User: An arginine in a run of basic residues marks this site on a bacterial putative pre-16S rRNA nuclease, next to a hydrophobic patch.

The target is: MRILGVDLGERTLGLALSDPLGIVAGALQTIRRTSESKDLLALAGVMAEQEVGEIVVGLPLNMNGTRGPQAEKAEAFAQKLRERFGLPVHLWDERLSTVAAERSLLEADLSRKKRKKVIDQVAAALFLQSFLDARALARKDEA

The starting 75-residue minibinder is: QEEEDEDRNLDLVEKFLEKVNAASSSYKAMEEIFEEMARVLREFERRAKNPEHRRLYGFLAFYAGRKARKAKAAQ

Here is the predicted structure of the unmutated complex.
């Protein structure tokens, strides 16, 4: 079973996927959002095709650690995923990777859809990798 | 033109990502693909004519290099 990383954007879902052993996270694709029901249908197709058994949703906290409108949207979206798919869904602080600062700088320069398509899925891979690394460390400490 | 070059370069990046995903059962293959991706992106960064593109390609090269090292460590 693989772990899916989801970067919730206003108009896009950036997707990343782990290898079957949950060690390496890679960028997978970016889905253009249309409606909640169509977004969930598109995710269901990806999850079935890739045999996804666990989901990580990026949590875009403000840089000072406070919860803003984007974080609230990510939390609501994670809850919809839990209800729809019945799988474990984790929220993961995006500040625990390098993605937040670099992404903000790049997006200030961007109006181009193609840049955003690539950056969104790479950002998903970076925070998914952070989640996988933290999980691996926690499991090592238990052993 | 600069915009056409960027589109071509990003198309190549997406092809690297597809290739890595297809090779996800082999950490050695993932390492090799990410290493080549990083080399290509560092070249794009070096040749970029404006700071916006240097930042873009530098970030993507950083990503690929980091993933190559992770795939190597997983072996």
């Amino acid at each position: 079973m693989r772990i899916l990383g989801v970067d919730l954007g206003e108009r896009t879902l950036g997707l990343a996927l782990s290898d079957p052993l949950g060690i390496v996270a890679g960028a997978l694709q970016t889905i253009r959002r249309t409606s909640e029901s169509k977004d969930l249908l598109a995710l269901a197709g990806v999850m079935a095709e890739q045999e996804v058994g666990e989901i990580v949703v990026g949590l875009p906290l403000n840089m000072n650690g406070t919860r803003g409108p984007q974080a609230e949207k990510a939390e609501a979206f994670a809850q919809k995923l839990r209800e729809r798919f019945g799988l474990p869904v984790h929220l993961w602080d995006e500040r625990l990777s390098t993605v937040a600062a670099e992404r903000s700088l790049l997006e200030a320069d961007l109006s181009r859809k193609k840049r955003k398509k690539v950056i969104d899925q790479v950002a998903a891979a970076l925070f998914l990798q952070s989640f996988l690394d933290a999980r691996a460390l926690a499991r090592k400490d238990e052993a | 033109q600069e915009e056409e070059d960027e589109d071509r370069n990003l198309d190549l990046v997406e092809k690297f990502l597809e290739k890595v995903n297809a090779a996800s059962s082999s950490y050695k293959a993932m390492e090799e693909i990410f290493e080549e991706m990083a080399r290509v992106l560092r070249e794009f960064e070096r040749r970029a004519k404006n700071p916006e593109h240097r930042r873009l390609y530098g970030f993507l090269a950083f990503y690929a290099g980091r993933k190559a090292r992770k795939a190597k460590a997983a072996q």

How do they meet?

Expert: Every structure and outcome here is a computed prediction, untested by experiment. Acidic residues on binder helix 1 face that arginine, Arg115, and the target's Arg112, Lys114 and Lys117. Helix 2 covers target Val24, while helix 3 lays Phe59 and Tyr63 against target Val122 and Leu126. This design is our first reference, the running best on which each variant is built.

User: Classify the effect of D11Y/K70Y on affinity: enhancing, neutral or detrimental?

Expert: Strongly detrimental, as predicted. Binder Tyr11 loses the salt bridge to target Lys114, although binder Asp7 picks one up. Tyr70 trades its bridge to target Asp133 for a hydrogen bond and leaves Ile23. Either replacement could contribute.

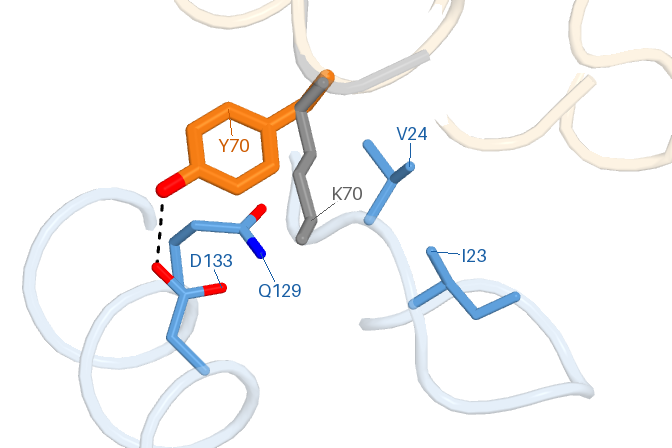
K70Y near target Ile23, Gln129 and Asp133, with the old side chain gray, the new one orange and target residues blue. These views use one predicted model apiece and draw its polar contacts as dashes; some don't hold up in repeat predictions, and the text doesn't count them.

User: Can L56E be regarded as beneficial for engaging the target?

Expert: No, it is predicted to be much worse. Binder Leu56 rests against target Arg115 and Ile119. Glutamate instead forms a salt bridge with Arg115, while binder Glu52 and Glu6 each lose one. A charge probably suits this partly nonpolar spot poorly.

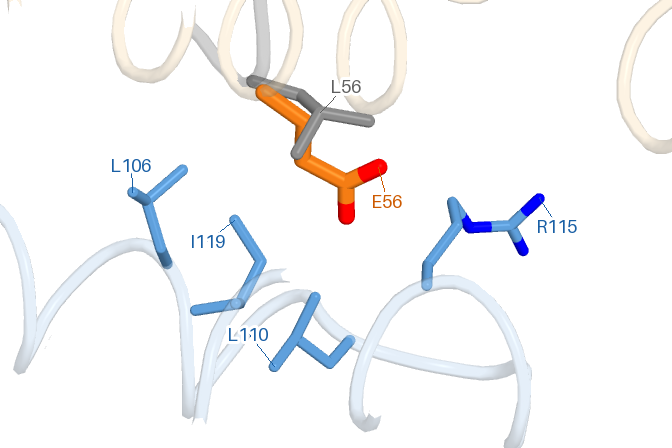
L56E beside target Leu106, Arg115 and Ile119.

User: In your opinion, does D7E/A74R push affinity up or down?

Expert: Far down, in the prediction. Binder Asp7 pairs with target Arg112 and touches Lys114, whereas the longer glutamate holds neither. Arg74 reaches target Ile23 as binder Lys70 leaves it. Keeping a charge need not keep its contacts.

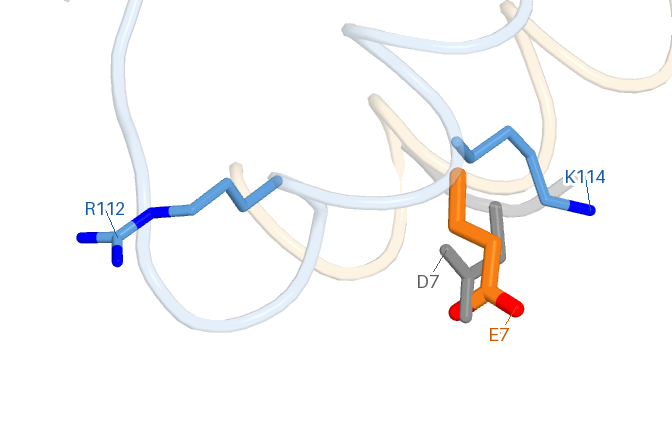
D7E near target Arg112 and Lys114.

User: How would you classify Y63L/A74V?

Expert: As very detrimental to modelled binding. Binder Leu63 keeps target Leu126 and gains Val99, but gives up Val122, Ala125 and the hydrogen bond to Ala27's backbone. Binder Phe59 and Leu60 also lose packing, while Val74 meets target Ile23. The ring at 63 may help seat its neighbors.

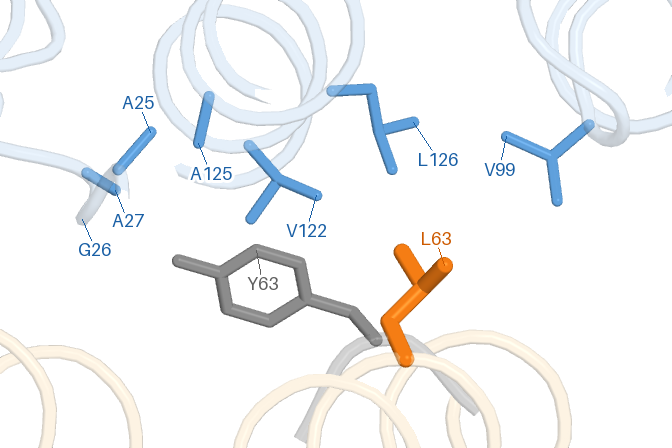
Y63L among target Ala27, Val99, Val122, Ala125 and Leu126.

User: Is D11I beneficial?

Expert: No, predicted binding is weaker. Isoleucine only grazes target Lys114, where aspartate makes a salt bridge, and binder Arg55 loses its bridge to target Asp109. This lone replacement suggests that the acid at 11 matters.

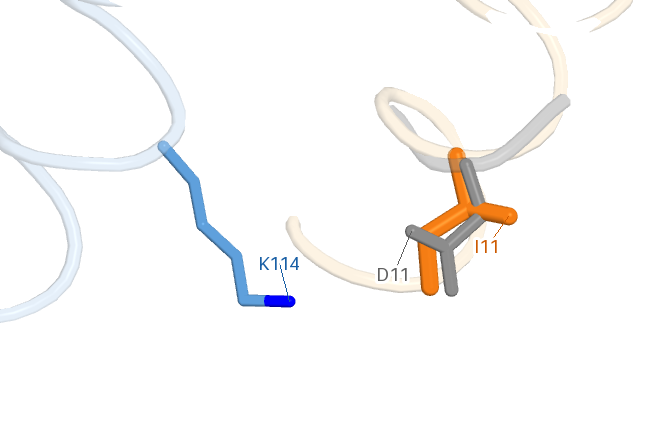
D11I beside target Lys114.

User: Does E14R/A74L move affinity up or down?

Expert: Sharply down, by prediction. Binder Glu14 pairs with target Lys117 and lies against Val118; arginine finds no stable partner, plausibly through charge repulsion. Leu74 touches target Ile23, but other contacts go, including binder Tyr63's hydrogen bond.

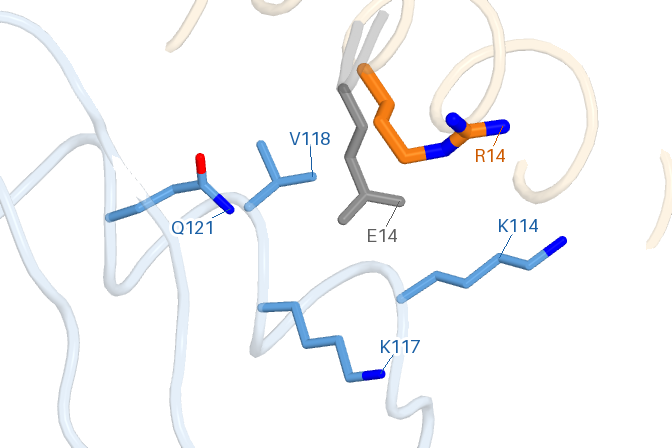
E14R near target Lys114, Lys117, Val118 and Gln121.

User: Is L56M/L60F enhancing, neutral or detrimental?

Expert: Neutral, as computed, so it is not kept. Binder Met56 retains target Arg115 but loses Ile119, while Phe60 extends from target Val118 to Ile119 and Val122. The gain and loss may cancel.

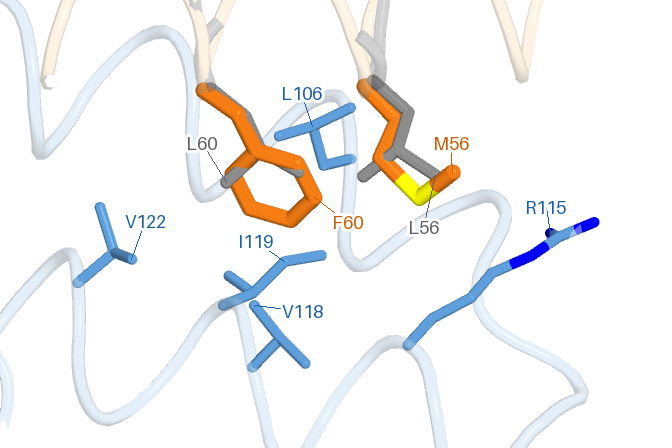
L56M and L60F with target Arg115, Val118, Ile119 and Val122.

User: Can M30Y/F62I be considered helpful?

Expert: No, it is expected to do substantial harm. Binder position 30 shifts from target Val24 to Asp19, and position 62 loses a faint touch on target Thr98. Losing the nonpolar valine contact may matter, but neither replacement is isolated.

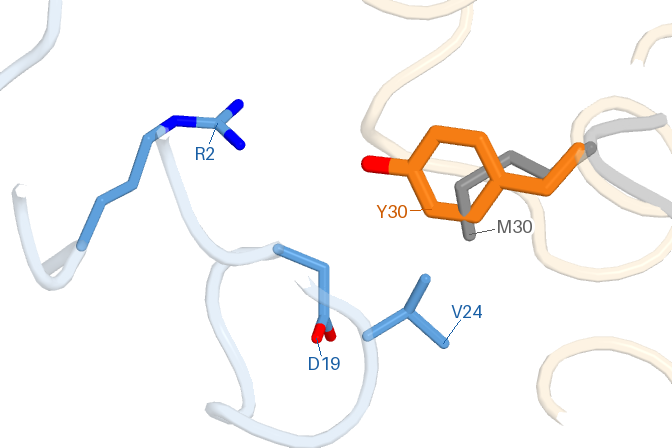
M30Y near target Arg2, Asp19 and Val24.

User: Which way does D11H/E14K push affinity?

Expert: Steeply down, in the model. Both binder positions lose their salt bridges, to target Lys114 and Lys117, and a new bridge from binder Asp7 to Lys114 does not rescue the variant. This basic stretch appears to want acids opposite it.

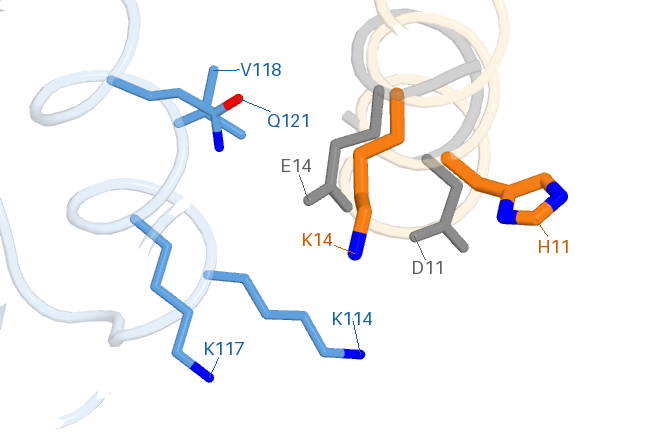
D11H and E14K with target Lys114 and Lys117.

User: Classify the effect of L17S/K70M.

Expert: Predicted neutral, leaving the reference unchanged. Binder Ser17 loses most of leucine's packing against target Ala27 and Gln121. Met70 keeps target Gln129 but drops Ile23 and Asp133. New contacts, including a hydrogen bond from binder Glu14 to target Gln121, may compensate.

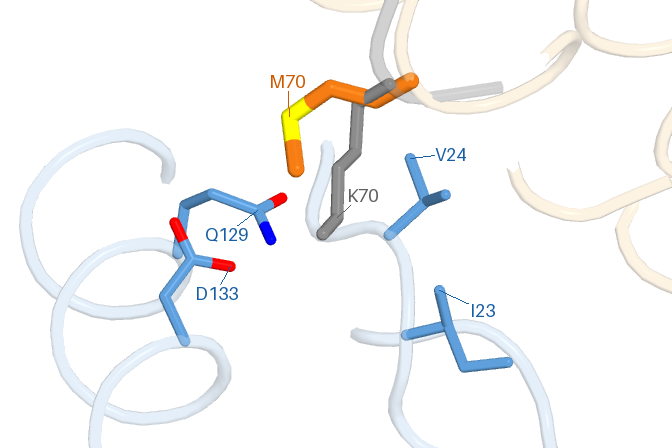
K70M near target Ile23, Gln129 and Asp133.

User: Can Y63F be regarded as beneficial?

Expert: Yes, it improves predicted binding and becomes the reference. The ring still covers target Val122, Ala125 and Leu126, losing the hydrogen bond to Ala27's backbone, and binder Ala74 settles against target Ile23. Perhaps burying the hydroxyl costs more than its bond repays.

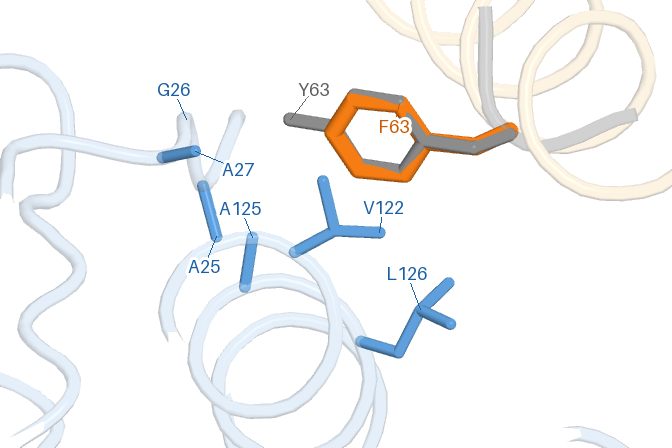
Y63F among target Ala27, Val122, Ala125 and Leu126.

User: On that reference, does K70L send affinity up or down?

Expert: Neither direction, it seems from the prediction, so lysine stays. Leucine keeps target Gln129 while losing Ile23 and the Asp133 salt bridge, suggesting that those contacts add little.

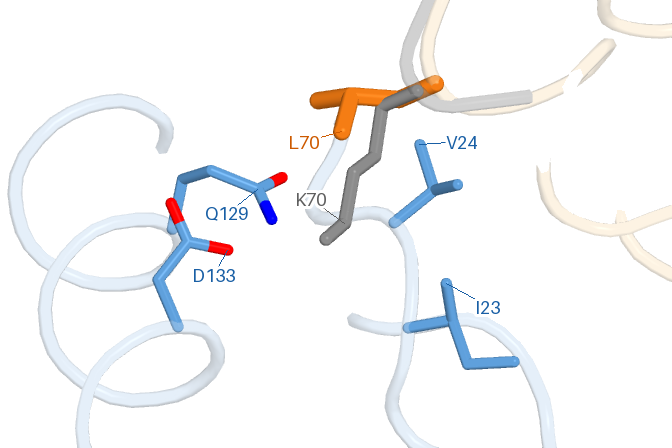
K70L beside target Ile23, Gln129 and Asp133.

User: Would you call E6S enhancing, neutral or detrimental?

Expert: Neutral in the model, and not carried forward. Serine gives up salt bridges to target Arg112 and Arg115. Binder Glu3 and His53 now engage Arg115, possibly covering the loss.

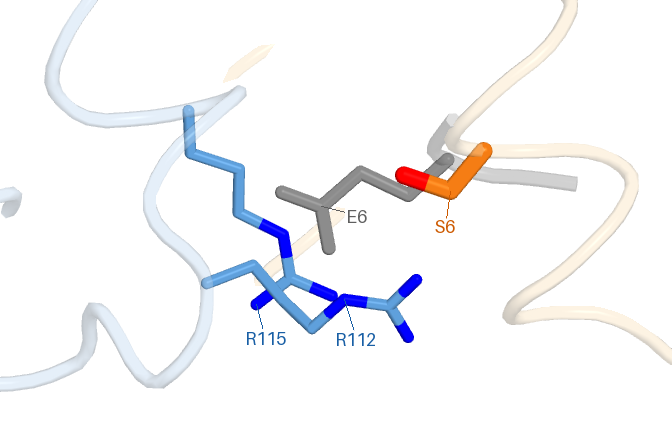
E6S near target Arg112 and Arg115.

User: Does E14D/F59Y benefit engagement?

Expert: No, it is predicted to be detrimental. The shorter binder Asp14 keeps its bridge to target Lys117 but loses packing there and on Val118. Tyr59 exchanges target Ile119 for Val99, bringing a hydroxyl into largely nonpolar surroundings. Either could be responsible.

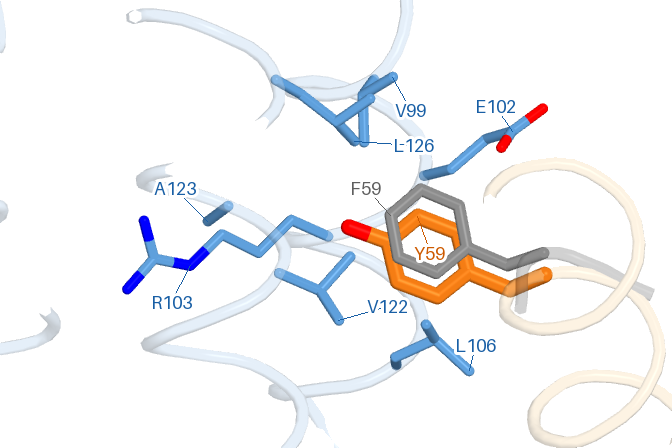
F59Y among target Val99, Glu102, Leu106, Val122 and Leu126.

User: What is your view of L17F/K72R: up or down?

Expert: Up, as predicted, and this variant becomes the reference. Binder Leu17 touches only target Ala27 in the previous reference; phenylalanine also reaches Val118, Gln121 and Val122. Binder Glu14 and Arg66 gain hydrogen bonds to target Gln121 and Thr98, respectively. Position 72 has no lasting contact either way, so the ring is the likelier cause, though it is not tested alone.

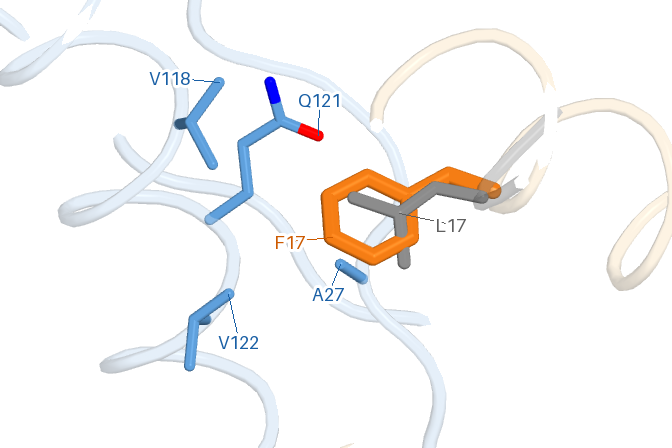
L17F with target Ala27, Val118, Gln121 and Val122.

User: How do you classify E6V/E18R?

Expert: Neutral for computed affinity, so the reference stands. Binder Val6 loses the bridges to target Arg112 and Arg115, and binder Glu3 again takes up Arg115. Position 18 makes no persistent target contact before or after.

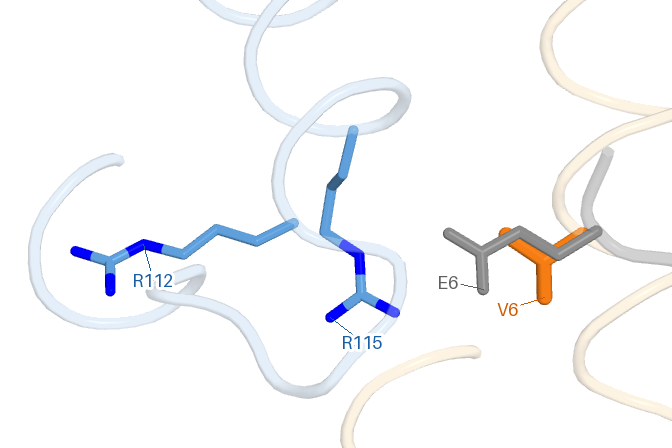
E6V beside target Arg112 and Arg115.

User: Which design is best overall?

Expert: The predictions favor the one carrying L17F/Y63F/K72R: QEEEDEDRNLDLVEKFFEKVNAASSSYKAMEEIFEEMARVLREFERRAKNPEHRRLYGFLAFFAGRKARKARAAQ

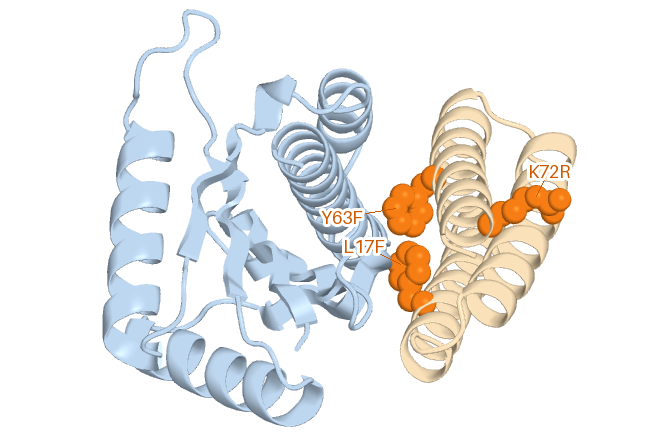
The final complex, with the target pale blue, the binder pale orange and the L17F/Y63F/K72R side chains as orange spheres.

User: What does this target want from a binder?

Expert: The predictions favor a nonpolar center flanked by acids. Phenylalanines at binder positions 17, 59 and 63 surround target Val122 and between them cover Val118, Ile119 and Leu126, supported by hydrophobic side chains at binder 56 and 60. Binder Asp11 and Glu14 suit target Lys114 and Lys117. Binder Asp7 and Met30 also look worth keeping, though that evidence comes from paired replacements. The salt bridges from binder positions 6 and 70 appear dispensable.

The predictions disfavor glutamate at binder 56 and losing the acid at 11. Less certainly, they argue against a positive charge at 14, leucine at 63 and larger side chains at 74, each seen only alongside another replacement.